# Mutating a nanobody against a YhbY family protein

The nanobody covers a patch of loops and helices on a YhbY family RNA-binding protein from Lactobacillaceae, where acidic side chains mingle with hydrophobic ones.

Target sequence: MNFKTKQRKFLMSKAQTMKPIMQIGKMGLTETALEQLVQLIDKRELIKISLLQNTEVTGDEITEILRDFDPAIKVVQVIGSKVILYKKAPKESNRKISVELDSLR

Starting nanobody: QVQLVESGGGLVQPGGSLRLSCAASGFRLMLSDMYWVRQAPGKGPEWLSHMKRYSGTTKYTDSVKGRFTISRDNAKNTLYLQMNSLKPDDTAVYYCVALRYEPEPELYWGQGTQVTVSS

Structure prediction before any mutation:
């Protein structure tokens, strides 16, 4: 569940310049948003999402929802209104970040 | 299709216990505000308990606080109502109700399950 220090630094370095790929707004984290999140993270492995100020969902709640929804999704960091998420891609052809991450001990 | 199916109702003696289940399909329970509502013959609906979307924080009306417990099992997508110390006044049809926010805020009701508390 927890990343090693080198692994966390690597993921944060990769995420630093990423644009949020999803925004969570007034409707909160919906079924449609979760489905989109899974589709995106299954291919990209590392994504950043933005919690808009009008959202009801908190970073802590997102962690709980994702743990129940897909235990393979890990929360790397919650920074302000941004949440950085990682998942090792289930399809080998999509594994790029995970290959480099797993080589770090 | 969104569906809520209650079960576990029946006849029970005063002081007894009963556990109601509400199986949800077509949506994830934890993404909705969930309620238990009962309606006795000739009376309006009484909103007994609320489980808040996401966190699962619970609230109860005074008439059942301490006797009834709402809970959910996200893996089974099922909501529960544990009813203890049942009284004849608890006799009613019990409904599972979901407030879903997609595509827009809307209440969805189950078919209900009858609970009868009688000697």

On the target, the loop from M27 to T30 leads into a helix bearing E31, T32 and L34. The loop residues E56 and V57 and the helical residues E61, I65, D68 and F69 lie alongside. Numbering is sequential along each chain and follows no antibody scheme.

All structures and outcomes here are computed, and real binding may differ. Each mutant is made from, and compared with, the best design so far, called the incumbent.

## R28W

R28W is predicted to bind better and becomes the incumbent. In CDR1, arginine lies against target E31 and F69 and forms a salt bridge with E31. Tryptophan loses the bridge but keeps both contacts and a backbone hydrogen bond to E31, while binder R100 now pairs with that glutamate. A broad aromatic ring plausibly suits F69 better.

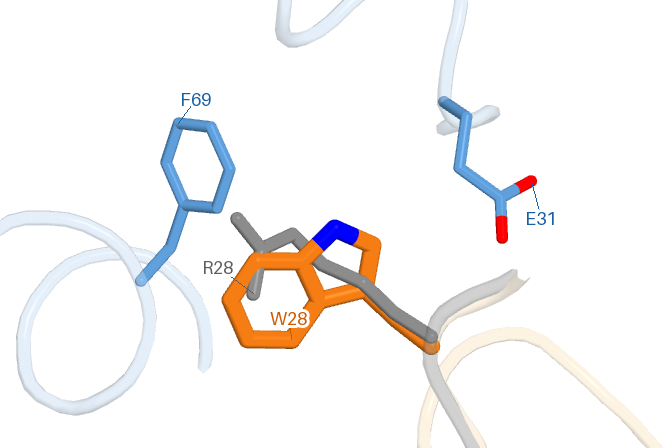
R28W beside target E31 and F69, with the old side chain gray, the new one orange and target residues blue. The close-ups each come from a single predicted structure, whose polar contacts are dashed; the text follows the consensus of the predictions, so the two can differ.

## S55T

S55T reduces predicted binding. The CDR2 serine only grazes target E61, and the threonine mutant cannot be docked reliably. So faint a contact does not explain the loss.

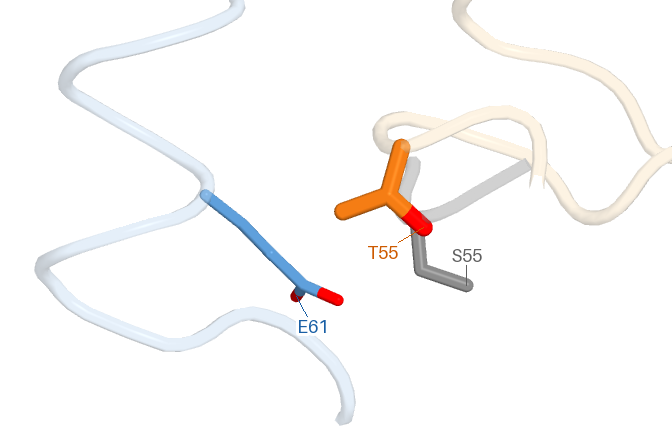
S55T near target E61.

## W28I and E102Y

Against W28I with E102Y, the predicted advantage goes to the incumbent by a wide margin. The pair removes the ring beside target F69 and a CDR3 glutamate that hydrogen-bonds to target T30 and T32. No dependable complex emerges, and this mutant cannot tell us which mutation is responsible.

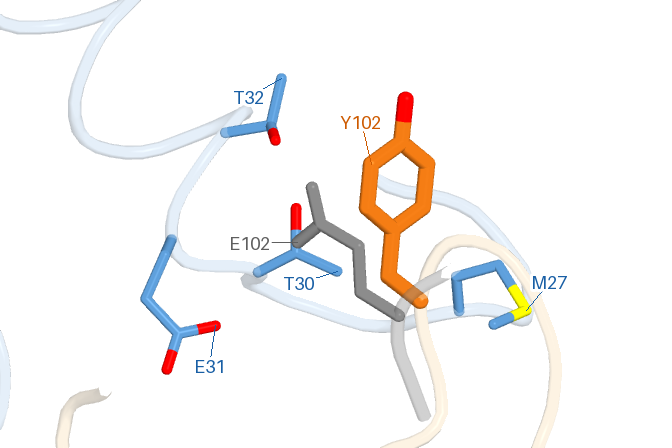
E102Y with target M27, T30, E31 and T32.

## R53Q

R53Q is expected to bind far worse. The CDR2 arginine hydrogen-bonds to the backbone of target M27 and forms a salt bridge with target E56. Glutamine is shorter and uncharged, so it probably cannot do both jobs, and the binding mode becomes uncertain.

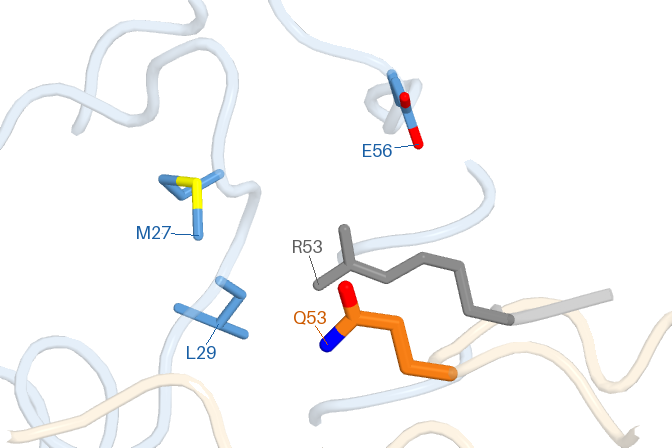
R53Q with target M27, L29 and E56.

## L31F

The prediction for L31F is a large loss. This CDR1 leucine nestles among target T30, E31, L34 and I65. With phenylalanine the nanobody finds no convincing placement, which suggests that the space is too tight for a rigid ring.

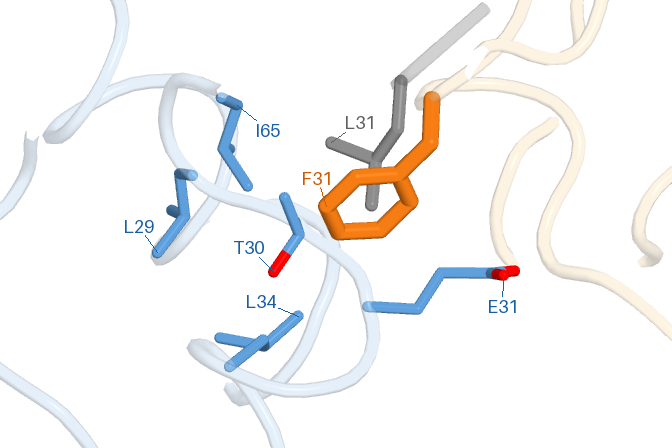
L31F among target L29, T30, E31, L34 and I65.

## K52R and P103N

K52R with P103N improves predicted binding, and both are carried forward. In CDR2, lysine makes no lasting contact, whereas arginine forms salt bridges with target E56 and E61. In CDR3, asparagine brushes target M27 as proline does, while binder Y101 and P105 take over from E102 against that methionine. The bridges are an attractive explanation, but neither mutation is tested alone.

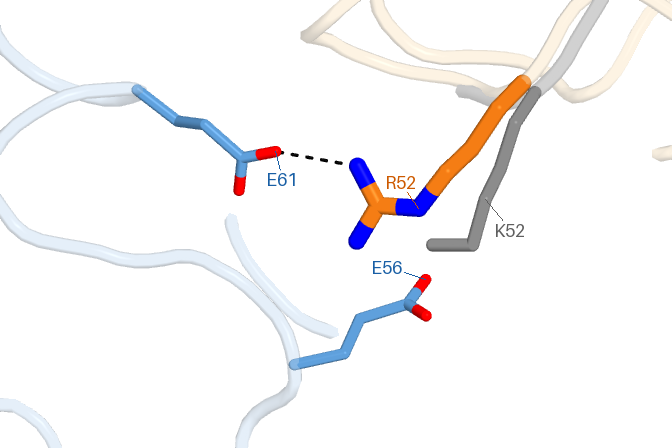
K52R with target E56 and E61.

## Y54F

Against Y54F, the prediction strongly favors the incumbent. The CDR2 tyrosine rests against target L29, V57, E61 and I65 and hydrogen-bonds to the L29 backbone. Phenylalanine lacks only the hydroxyl, yet yields no reliable complex, so that bond probably anchors the ring.

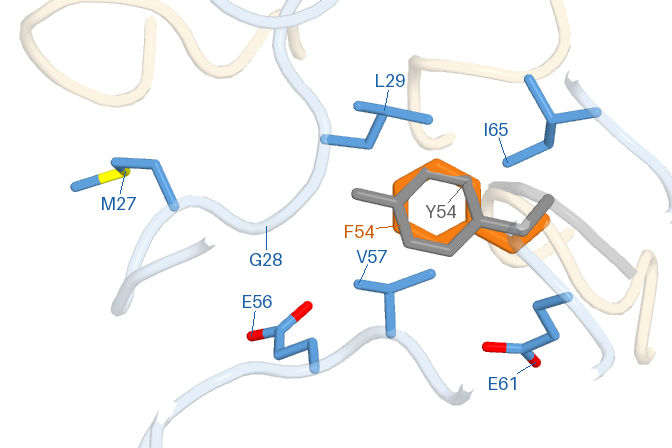
Y54F with target L29, V57, E61 and I65.

## R100K

R100K is probably neutral for predicted binding, and the incumbent stays. The CDR3 arginine forms a salt bridge with target E31, which lysine only skims. The bridge seems dispensable, at least while the positive charge remains.

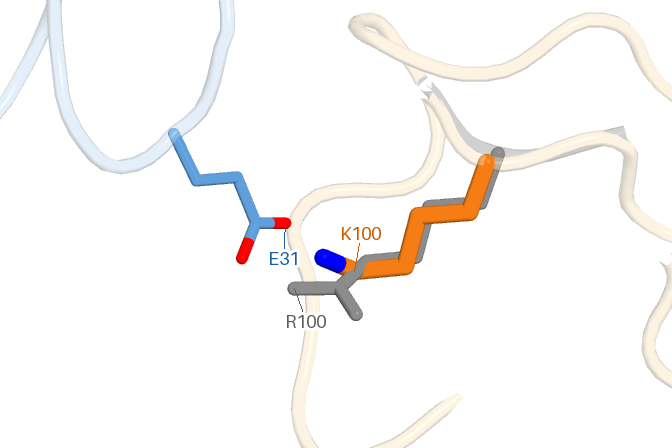
R100K beside target E31.

## R53N and N103W

For R53N with N103W, the computed result is a large loss. Asparagine removes the arginine that engages target M27 and E56, while tryptophan adds bulk where contact with M27 is marginal. The complex is no longer well defined. R53Q casts suspicion on position 53, although either mutation could contribute.

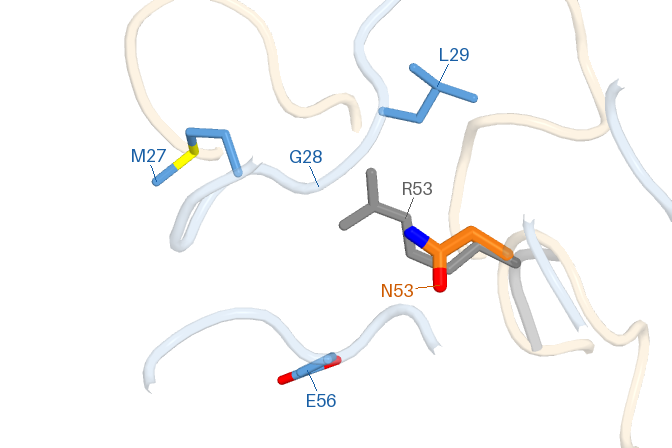
R53N with target M27, G28, L29 and E56.

## R53Y

R53Y sharply reduces predicted binding and leaves no trustworthy structure. Tyrosine offers size and a hydroxyl, but no charge for target E56. Taken with R53Q, this suggests that the site needs arginine's combination of reach, charge and hydrogen-bond donors.

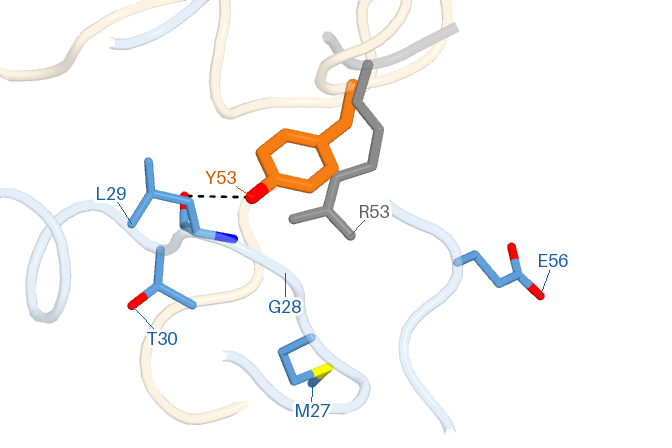
R53Y beside target M27 to T30 and E56.

## L31V

Between L31V and the incumbent, the modelled advantage lies with the incumbent. Leucine presses against target E31 and I65, whereas the shorter valine loses I65 and only grazes L29, E31 and L34. With phenylalanine also disfavored, the site appears to select for leucine's size and shape.

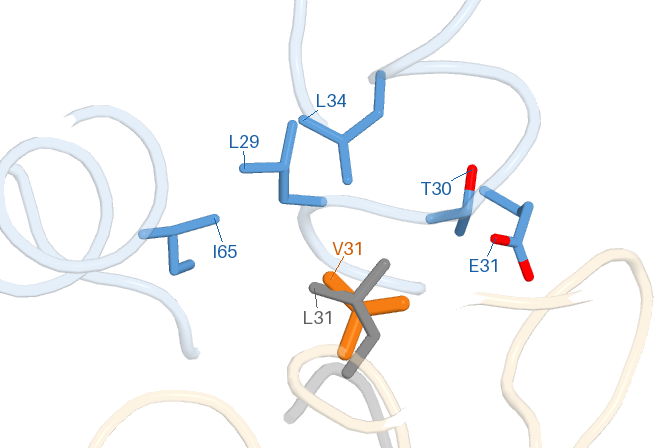
L31V among target L29, T30, E31, L34 and I65.

## M30I

M30I is expected to bind better and becomes the incumbent. The CDR1 methionine touches target I65 and D68, while isoleucine keeps only the hydrophobic partner, I65. Binder L31 also gains contact with target L29, and binder R53 a hydrogen bond to its backbone. The compact, branched side chain may let these neighbors settle closer.

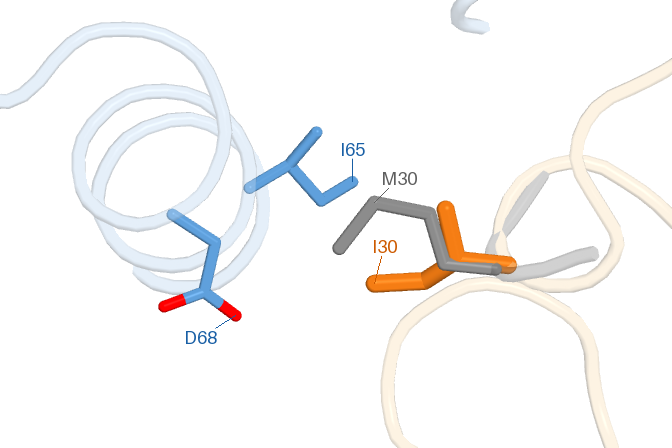
M30I with target I65 and D68.

## Y54L

The prediction for Y54L is a large loss, with no dependable docking. Leucine is hydrophobic, but has neither the ring that covers target V57 and I65 nor a hydroxyl for the target L29 backbone. As with Y54F, nonpolar contact alone seems insufficient.

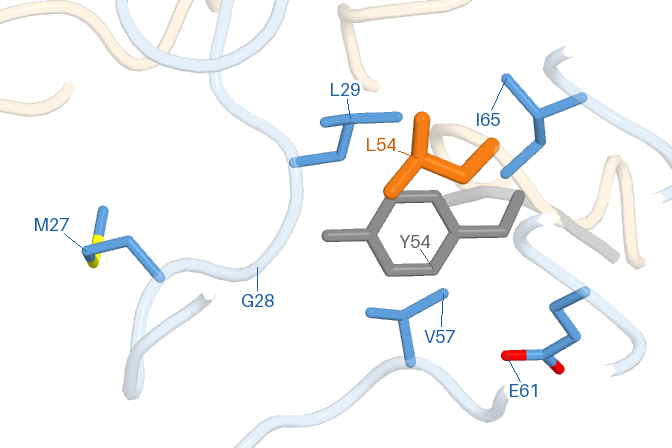
Y54L with target L29, V57, E61 and I65.

## N103K

N103K leaves predicted binding comparable and is not kept. Both side chains make only glancing contact with target M27, and the added charge finds no acidic partner.

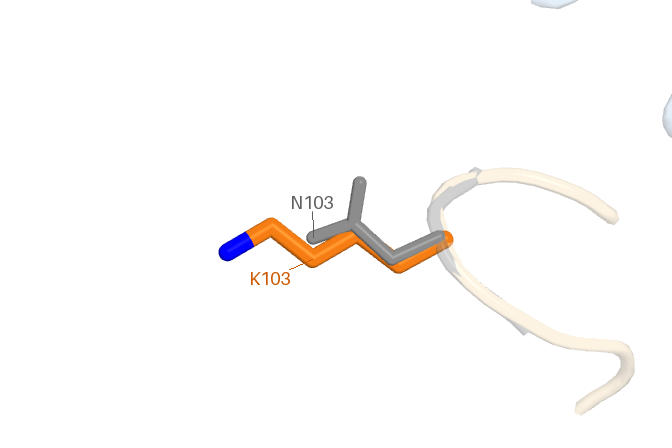
N103K, with no target residue close enough to draw.

## G26D

G26D ties with the incumbent in predicted binding and is also set aside. Glycine and aspartate alike scarcely reach target E31, so this CDR1 position is probably too peripheral for the negative charge to matter.

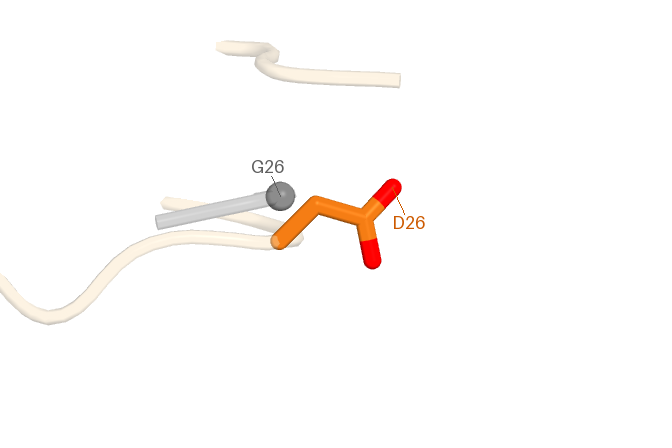
G26D, with no target residue close enough to draw.

## E102Y

E102Y is expected to bind better and is kept. The glutamate hydrogen-bonds to the target, but holds a negative charge close to target E31. Tyrosine removes that likely repulsion and lies against E31 and T32, with its backbone hydrogen-bonded to theirs. Binder Y101 shifts from target M27 to T30 and also bonds to the E31 backbone, while binder W28 loses its hydrogen bond to E31.

This result points to W28I as the problem in the earlier double mutant, although the incumbent has changed since then.

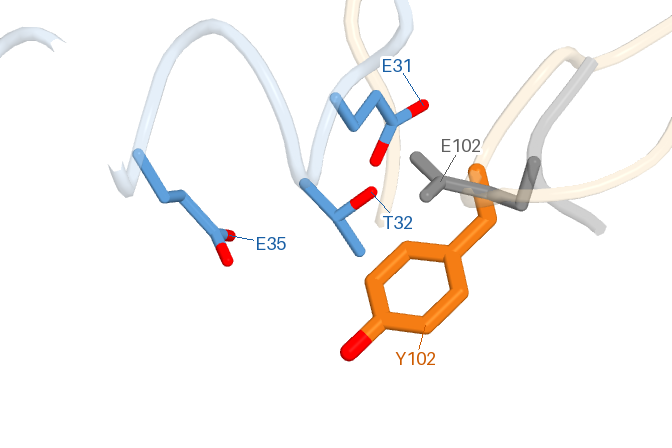
E102Y with target E31, T32 and E35, the old binder overlaid on the new pose.

## The resulting design

The best design carries R28W, M30I, K52R, E102Y and P103N. It is predicted to bind far better than the starting nanobody, with a confidently modelled interface.

Final nanobody: QVQLVESGGGLVQPGGSLRLSCAASGFWLILSDMYWVRQAPGKGPEWLSHMRRYSGTTKYTDSVKGRFTISRDNAKNTLYLQMNSLKPDDTAVYYCVALRYYNEPELYWGQGTQVTVSS

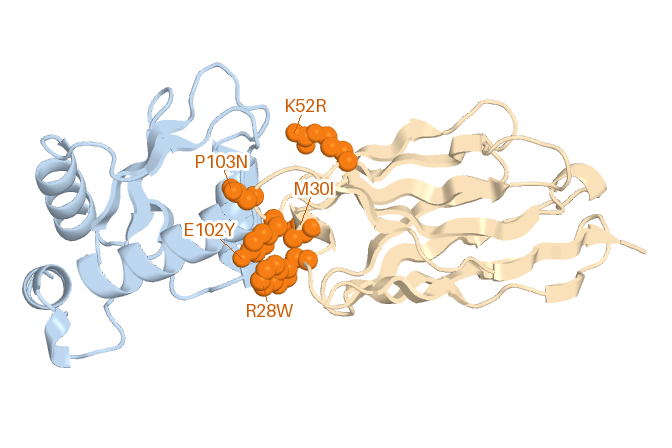
The final complex, with the target pale blue, the binder pale orange and side chains that differ from the start as orange spheres.

## What this target asks of a binder

The predictions favor a CDR2 that combines positive charge with hydrogen bonds to the target's backbone. Binder R53 engages the backbone of target M27 and L29, and binder Y54 bonds to L29 while covering V57 and I65. Every replacement tried at these two positions is heavily penalized. Binder R52, introduced together with N103, reaches target E56 and E61.

In CDR1, the predictions favor fitted hydrophobic side chains: tryptophan at 28 against target F69, isoleucine at 30 against I65, and leucine at 31 between L29 and I65. In CDR3, they favor tyrosine at 102, with backbone hydrogen bonds to target E31 and T32. Binder positions 26, 100 and 103 tolerate the single substitutions tried.

The predictions argue against an acidic side chain at binder position 102, close to target E31, against phenylalanine or valine at 31, and against threonine at 55. Even a change as small as removing the hydroxyl of binder Y54 can cost the modelled interface.